# Reading an antibody interface, swap by swap

The target is UPF0102 protein C4546_03240, from the Parcubacteria group.

Target sequence: MFGRPISFCLGFSEINVGKTQIQGQRGEKLAAEYLQKQGLKIIAKNVRTPFGELDLVCKKGANWIFVEVKARNSKTFGNPEDALLGNKLGRLKQSIDWFVSTRNLSQAYQLDALLIENPEKAPKFLWLKNIS

Starting antibody Fv, numbered sequentially along each chain: VH: QVQLQQSDAELVKPGASVKISCKASGYTSTRYAIHWVKQKPEQGLEWIGYIYFYNGLTKYNEKFKGKATLTADKSSSTAYMQLNSLTSEDSAVYFCKMSGRDYWGQGTTLTVSS VL: DIVMTQSQKFMSTSLGNRVSVTCKASQNLPEFAAWFQQKPGQSPKTLIYSNDTRASGVPDRFTGSGSGTDFTLTINNVQSEDLAEYFCQQTNGDVETFGGGTKLEIK

This is the structural model for those sequences.
């Protein structure tokens, strides 16, 4: 069993989930639906690794595409690449390298970001390809 | 290009331990796993476990816990598998492989004989 | 553990024919099946990973297909060098497992 998707208990809601975590789960659901409409097959969600979490693991044809999802309620996408700067990109690459090497996948992959503005109403998507 | 060179064949007595090496050359990253696989004559392949070179993280097939110990030396790009308390059931060819890059070592034949 | 079953231990064919080696998983494997070739006296060689992706240097007469629990390695235009044993493998769980193997004989 690859990483764990968001666990849903039978007969229970997602108790103790904060507002930020609920917004993240909604953003990832919207992202998955958007990417599926763009032709991607969603292979796994919220994969835990020793180096961090992988939001969406996707495939298009023979190509593996890892998508980091960011959702915002503001119009501050002026510099969307700034949301991914710093050591978080390095941790994402480490997580992917671990995932690929432990599951006998191709070392060739694509790392993308999907930015979602206003996920609660009229969401707008910005798909940034090959951000590594 | 990338090669996985394993240590030579071993002939040992029951109850002994052995340490098999797997040296990676032609690859400069430490962000890979070395997997170990057992193959007995006329039998299939059994996955033993992996070691992730970067941080030494291991995963074992439960069948091999206590039998196999996986370690790695980043400075020499070498993975090791120690097999303890050997019996005739441990006689096999042992392979290392680098997953995701399609490289297998040449195999190390272990013979446990009285 | 995920069990990988190759129901045919032996297959025999003639040069130029098309053969299919099958493998069934005990549970869903969305994209995490692989196929290996092992010639007598040699190390295994990866043919297919991620269900359908050929490894570098593998001729295009080898194709992988399937999803869910049913996976197939198809060899078109079988050549004499295809005399080998073929294994499937799953890499989708905590414990990776191999199928029992299928030996292909060429007449």
């Amino acid at each position: 069993m690859f990483g764990r998707p968001i666990s849903f208990c039978l007969g229970f809601s997602e108790i103790n989930v904060g507002k930020t975590q609920i917004q993240g789960q909604r953003g990832e659901k919207l992202a998955a639906e958007y990417l599926q409409k763009q032709g991607l097959k969603i292979i796994a969600k919220n994969v835990r690794t020793p180096f961090g979490e992988l939001d969406l693991v996707c495939k298009k044809g023979a190509n593996w595409i890892f998508v980091e999802v960011k959702a915002r309620n503001s119009k501050t996408f002026g510099n969307p690449e700034d949301a991914l700067l710093g050591n978080k990109l390095g941790r994402l690459k480490q997580s992917i390298d671990w995932f690929v090497s432990t599951r006998n996948l191709s070392q060739a992959y694509q790392l993308d970001a999907l930015l979602i503005e206003n996920p609660e109403k009229a969401p707008k998507f910005l798909w940034l390809k090959n951000i590594s | 290009q990338v090669q996985l060179q394993q240590s030579d064949a071993e002939l040992v007595k029951p109850g002994a331990s052995v340490k098999i090496s797997c040296k990676a050359s032609g690859y400069t990253s430490t962000r890979y796993a070395i997997h170990w696989v057992k193959q007995k004559p006329e039998q299939g392949l059994e996955w033993i476990g992996y070691i992730y070179f970067y941080n030494g993280l291991t995963k074992y097939n439960e069948k091999f816990k206590g039998k196999a110990t996986l370690t790695a030396d980043k400075s020499s790009s070498t993975a090791y598998m120690q097999l303890n308390s050997l019996t005739s059931e441990d006689s096999a060819v042992y392979f290392c492989k680098m997953s995701g890059r399609d490289y297998w070592g040449q195999g190390t034949t272990l013979t446990v004989s009285s | 553990d995920i069990v990988m079953t190759q129901s045919q231990k032996f297959m025999s064919t003639s040069l130029g024919n098309r053969v299919s080696v099958t493998c069934k998983a005990s549970q869903n494997l969305p994209e995490f099946a692989a196929w290996f070739q092992q010639k007598p006296g040699q190390s295994p060689k990866t043919l297919i990973y991620s269900n359908d992706t050929r490894a570098s240097g593998v001729p295009d007469r080898f194709t992988g297909s399937g999803s869910g629990t049913d996976f197939t390695l198809t060899i078109n235009n079988v050549q004499s060098e295809d005399l080998a044993e073929y294994f499937c493998q799953q890499t989708n769980g905590d414990v990776e497992t191999f199928g029992g193997g299928t030996k292909l004989e060429i007449k």

All structures and effects on binding described here are computed, not measured.

## Glutamine in place of heavy Gly100, valine in place of light Glu31, leucine in place of light Tyr49

How does this design compare with the start?

Prediction: Binding is expected to stay about the same. Light Val31 gives up salt bridges to target Lys41 and Lys59, and light Leu49 loosens contact with target Leu105 and Ser106. Heavy Gln100 gains packing against target Ser101, perhaps compensating. The start remains the current lead.

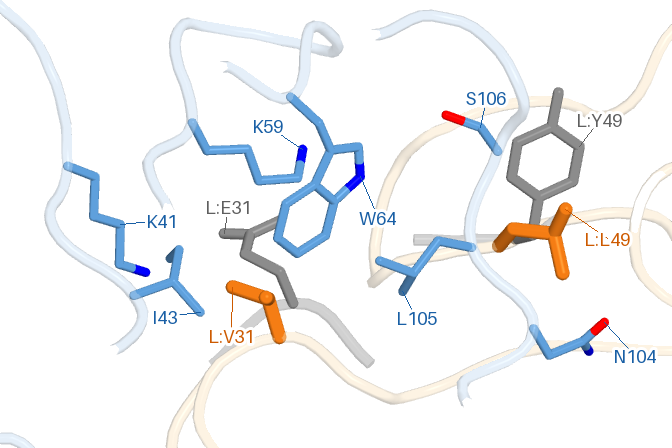
Light Val31 and Leu49 (orange, old side chains gray) with target Lys41, Lys59 and Leu105 (blue). Throughout, dashed lines are the polar contacts of just the one model drawn; only those that persist from model to model count as bonds in the text.

## Histidine in place of heavy Ala33 and Gly100, glutamine in place of light Asp52

What do these swaps do?

Prediction: Predicted binding is far weaker, with no reliable pose. The histidines may crowd target Ser101 and Asn104, which small residues touch in the current lead. Neutral glutamine also cannot keep the salt bridge to target Lys59.

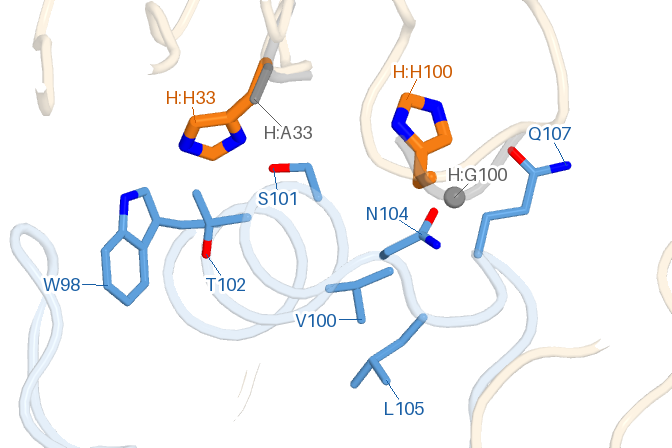
Heavy His33 and His100, overlaid on the earlier pose, with target Ser101 and Asn104.

## Lysine in place of heavy Arg31, asparagine in place of heavy Ser99, valine in place of light Asn92

How does the complex respond?

Prediction: The swaps are predicted to stabilize it, and become part of the current lead. In CDR-H3, Asn99 trades serine's hydrogen bonds to target Asn104 for packing against Arg103 and Asn104. Heavy Lys31 keeps only the contact with target Asp97, and light Val92 grazes target Phe8. No single swap can be credited.

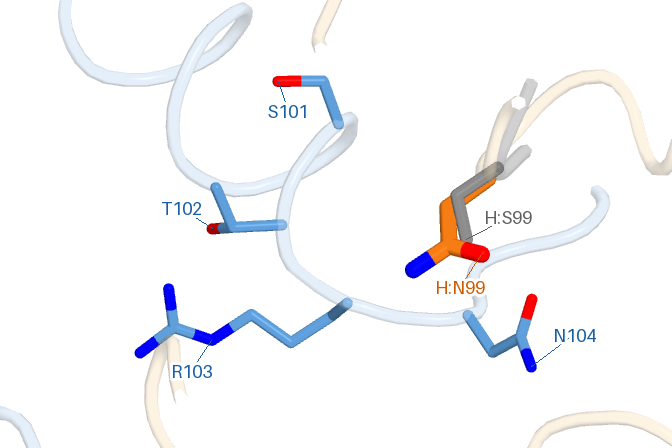
Heavy Asn99 with target Ser101, Arg103 and Asn104.

## Serine in place of light Thr91

What does removing a methyl group from CDR-L3 do?

Prediction: It is predicted to strengthen binding, making this the current lead. Serine still packs against target Arg103 and hydrogen-bonds to the Asn104 backbone. Heavy Asn99 gains hydrogen bonds to target Arg103 and Gln107, suggesting that the smaller side chain lets this loop settle better.

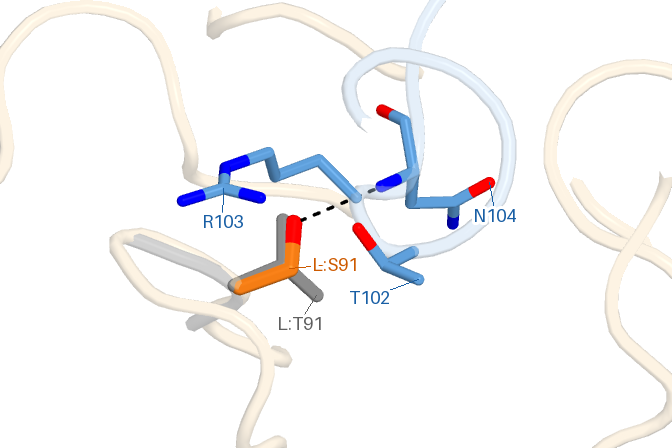
Light Ser91 with target Arg103 and Asn104.

## Threonine in place of heavy Gly100, alanine in place of light Asn51, glutamate in place of light Val95

How does this design fare?

Prediction: It is expected to be a stronger binder and becomes the current lead. Heavy Thr100 adds packing against target Val100 and Ser101, and its backbone hydrogen bond shifts from target Asn104 to Gln107. Neither light position makes steady target contact, so threonine is a plausible but unproven cause.

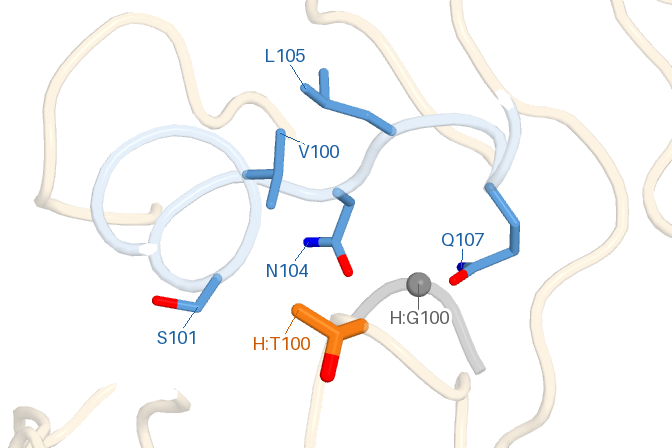
Heavy Thr100 with target Val100, Ser101 and Gln107.

## Arginine in place of heavy Tyr32, histidine in place of heavy Tyr54, tyrosine in place of heavy Asp102

What follows from changing all three heavy loops?

Prediction: The design is much less likely to bind, by the model. Tyr54 lies against target Phe51 and hydrogen-bonds to target Gln94; shorter histidine does neither, which may explain the drop. The other positions only skim the target before and after.

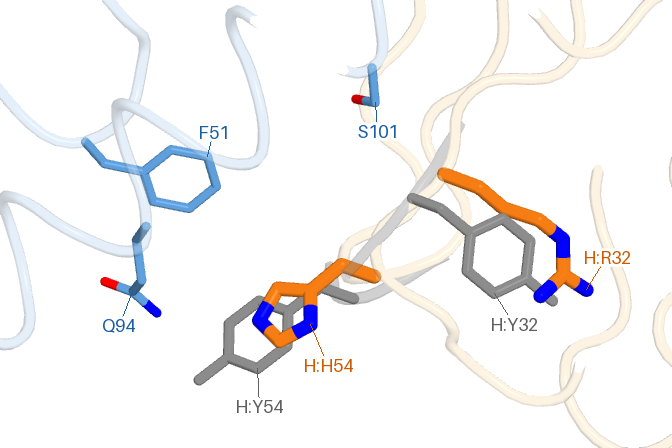
Heavy His54 and Arg32 with target Phe51, Gln94 and Ser101.

## Threonine in place of heavy Leu57, isoleucine in place of heavy Arg101, tyrosine in place of light Asp94

Is binding affected?

Prediction: The swaps are predicted to weaken binding sharply. Heavy Thr57 loses leucine's hydrophobic contact with target Pro50. Light Asp94 fits against target Trp98 and Thr102, but bulkier tyrosine only brushes them. Either loss could matter; heavy position 101 stays peripheral.

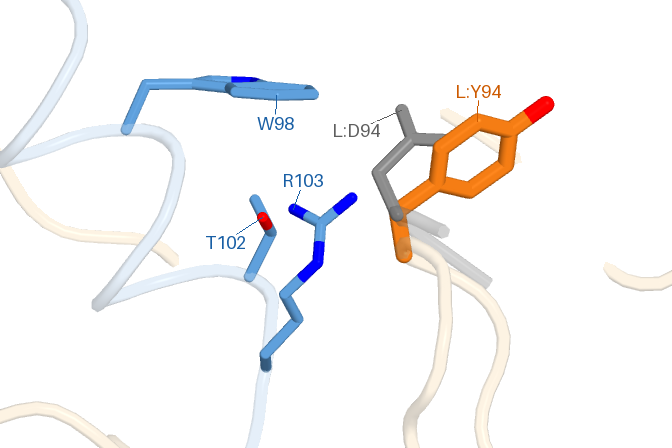
Light Tyr94 with target Trp98, Thr102 and Arg103.

## Aspartate in place of light Glu31 and Phe32, tyrosine in place of light Asp94

How do these light-chain swaps play out?

Prediction: Predicted binding is much weaker, and the model finds no convincing pose. Light Phe32 nestles among target Ile43, Trp64, Phe99, Arg103 and Leu105, a largely hydrophobic patch where burying a carboxylate is probably costly. Light Asp31 may fall short of the lysines, and Tyr94 may contribute too.

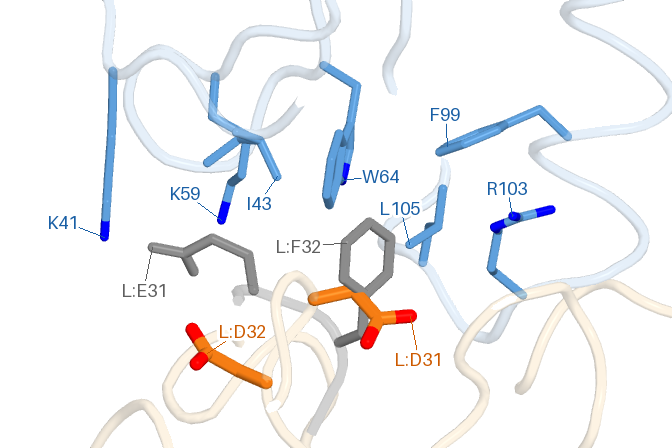
Light Asp31 and Asp32, overlaid on the earlier pose, with target Lys59, Trp64 and Phe99.

## Alanine in place of heavy Tyr52, isoleucine in place of heavy Asn55, serine in place of light Thr53

What happens to the complex?

Prediction: These swaps are predicted to destabilize it greatly. Alanine loses the tyrosine's packing against target Phe51 and Trp98, and heavy Tyr54 loses its contacts too. Heavy Ile55 still meets target Phe51 and light Ser53 hydrogen-bonds to target Lys59, so the missing ring is the likeliest cause.

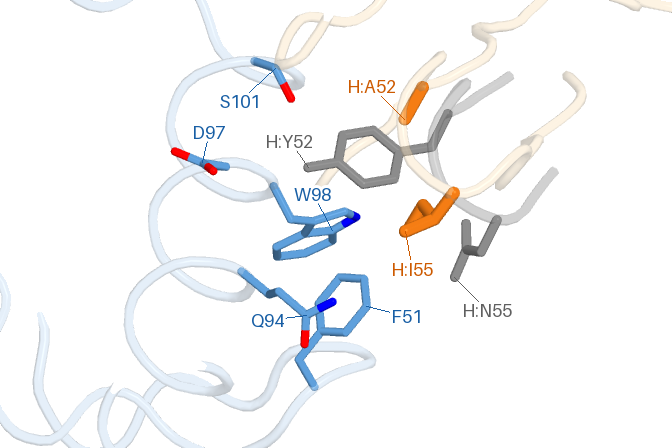
Heavy Ala52 and Ile55 with target Phe51 and Trp98.

## Leucine in place of heavy Arg101

Does this CDR-H3 charge matter?

Prediction: Predicted binding is essentially unchanged, although heavy Thr100 loses its packing. Both side chains merely graze target Gln107, so the charge seems dispensable. The current lead keeps arginine.

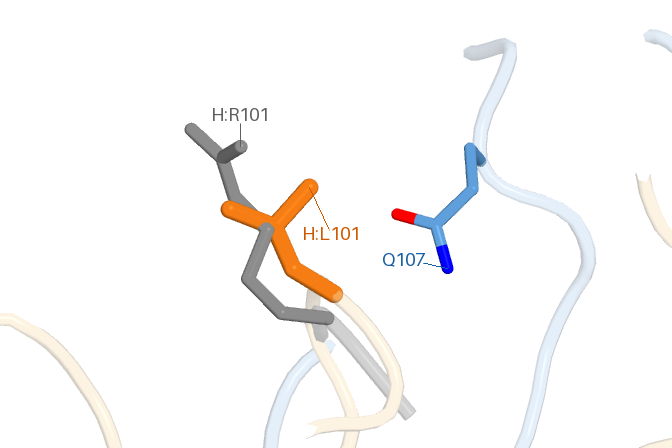
Heavy Leu101 with target Gln107.

## Proline in place of heavy Phe53

What does proline do between two CDR-H2 tyrosines?

Prediction: Expected binding hardly shifts, and the current lead stands. Unlike its neighbours, this position makes no steady target contact with either residue.

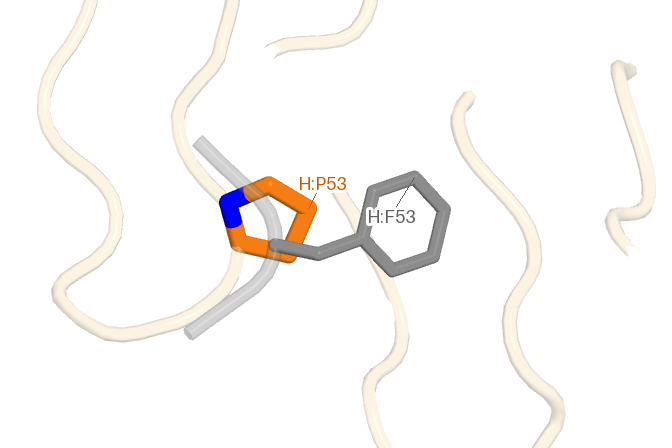
Heavy Pro53, with no target residue close enough to draw.

## Lysine in place of heavy Tyr32, histidine in place of heavy Tyr50, serine in place of heavy Thr100

How do these swaps compare with the current lead?

Prediction: The design is expected to be a far weaker binder, with no dependable pose. Histidine may miss Tyr50's hydrogen bond to target Trp98 and packing against Thr102, while serine has less surface for target Val100. Heavy Tyr32 scarcely touches the target but might support its own loop.

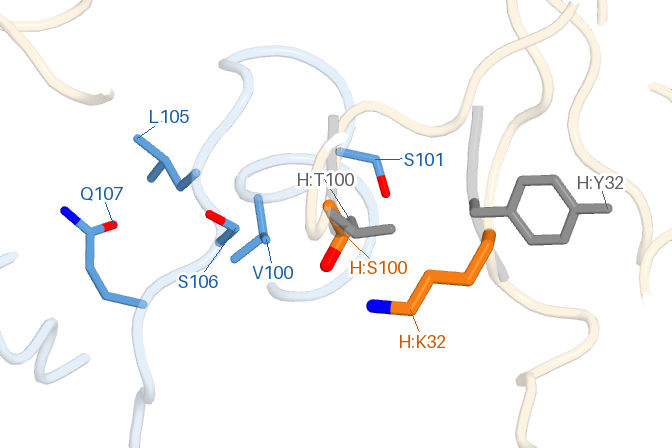
Heavy Ser100 and Lys32, overlaid on the earlier pose, with target Val100 and Ser101.

## Threonine in place of heavy Asn99, phenylalanine in place of light Tyr49, alanine in place of light Gly93

What is the effect of these modest size changes?

Prediction: They are predicted to weaken binding greatly. Heavy Thr99 engages target Ser101 instead of Arg103 and Gln107, and light Phe49, in the framework, loses target Leu105. Light Ala93 stays marginal. Losing asparagine's hydrogen bonds is one possible explanation.

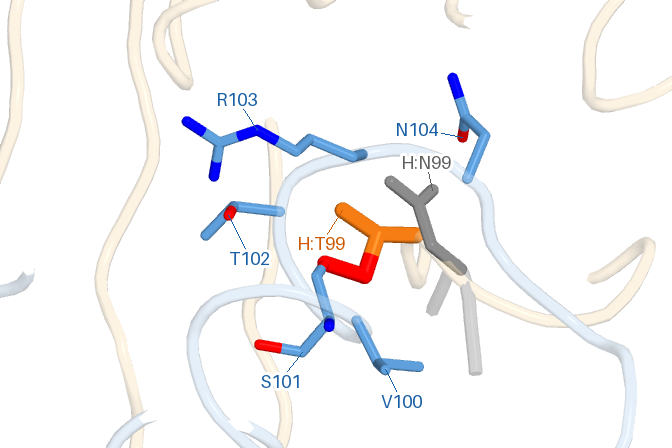
Heavy Thr99 with target Ser101, Arg103 and Asn104.

## Phenylalanine in place of heavy Ser29

What does a ring do here in CDR-H1?

Prediction: Predicted binding stays level. Neither residue touches the target consistently, and serine is kept.

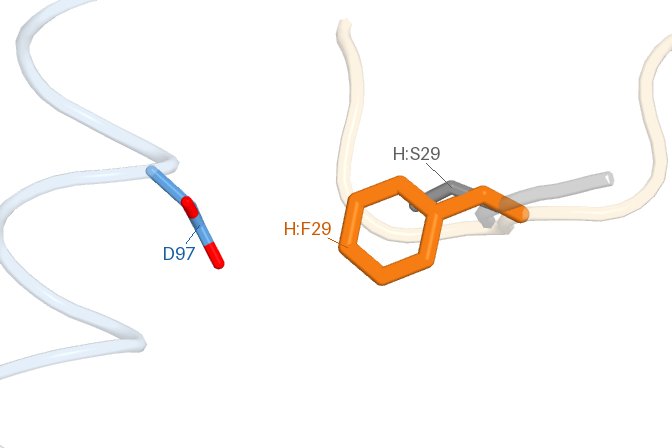
Heavy Phe29 with target Asp97.

## What the predictions favor

The best design carries heavy Lys31, Asn99 and Thr100 with light Ala51, Ser91, Val92 and Glu95. Its predicted binding is far stronger than the start's, with a confidently modelled interface.

Final sequence: VH: QVQLQQSDAELVKPGASVKISCKASGYTSTKYAIHWVKQKPEQGLEWIGYIYFYNGLTKYNEKFKGKATLTADKSSSTAYMQLNSLTSEDSAVYFCKMNTRDYWGQGTTLTVSS VL: DIVMTQSQKFMSTSLGNRVSVTCKASQNLPEFAAWFQQKPGQSPKTLIYSADTRASGVPDRFTGSGSGTDFTLTINNVQSEDLAEYFCQQSVGDEETFGGGTKLEIK

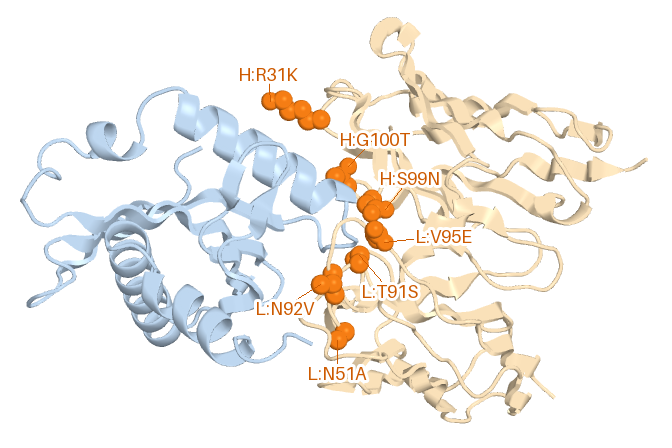
The final complex, target pale blue and binder pale orange, with changed side chains as orange spheres.

The predictions favor aromatic side chains on the target's hydrophobic patches: heavy Tyr50, Tyr52 and Tyr54 around Phe51 and Trp98, and light Phe32 against Trp64 and Phe99. Heavy Leu57 covers target Pro50. Light Glu31 pairs with target Lys41 and Lys59, though one design loses those bridges at no net cost.

Along the target's Val100 to Gln107 stretch, compact polar residues are favored: heavy Asn99, heavy Thr100 and light Ser91. Only the serine's benefit is shown in isolation. Heavy positions 29, 53 and 101 tolerate the single swaps tried.

The combined swaps suggest avoiding smaller residues at those heavy tyrosines, charge at light position 32, and bulky rings at heavy position 33 or light position 94.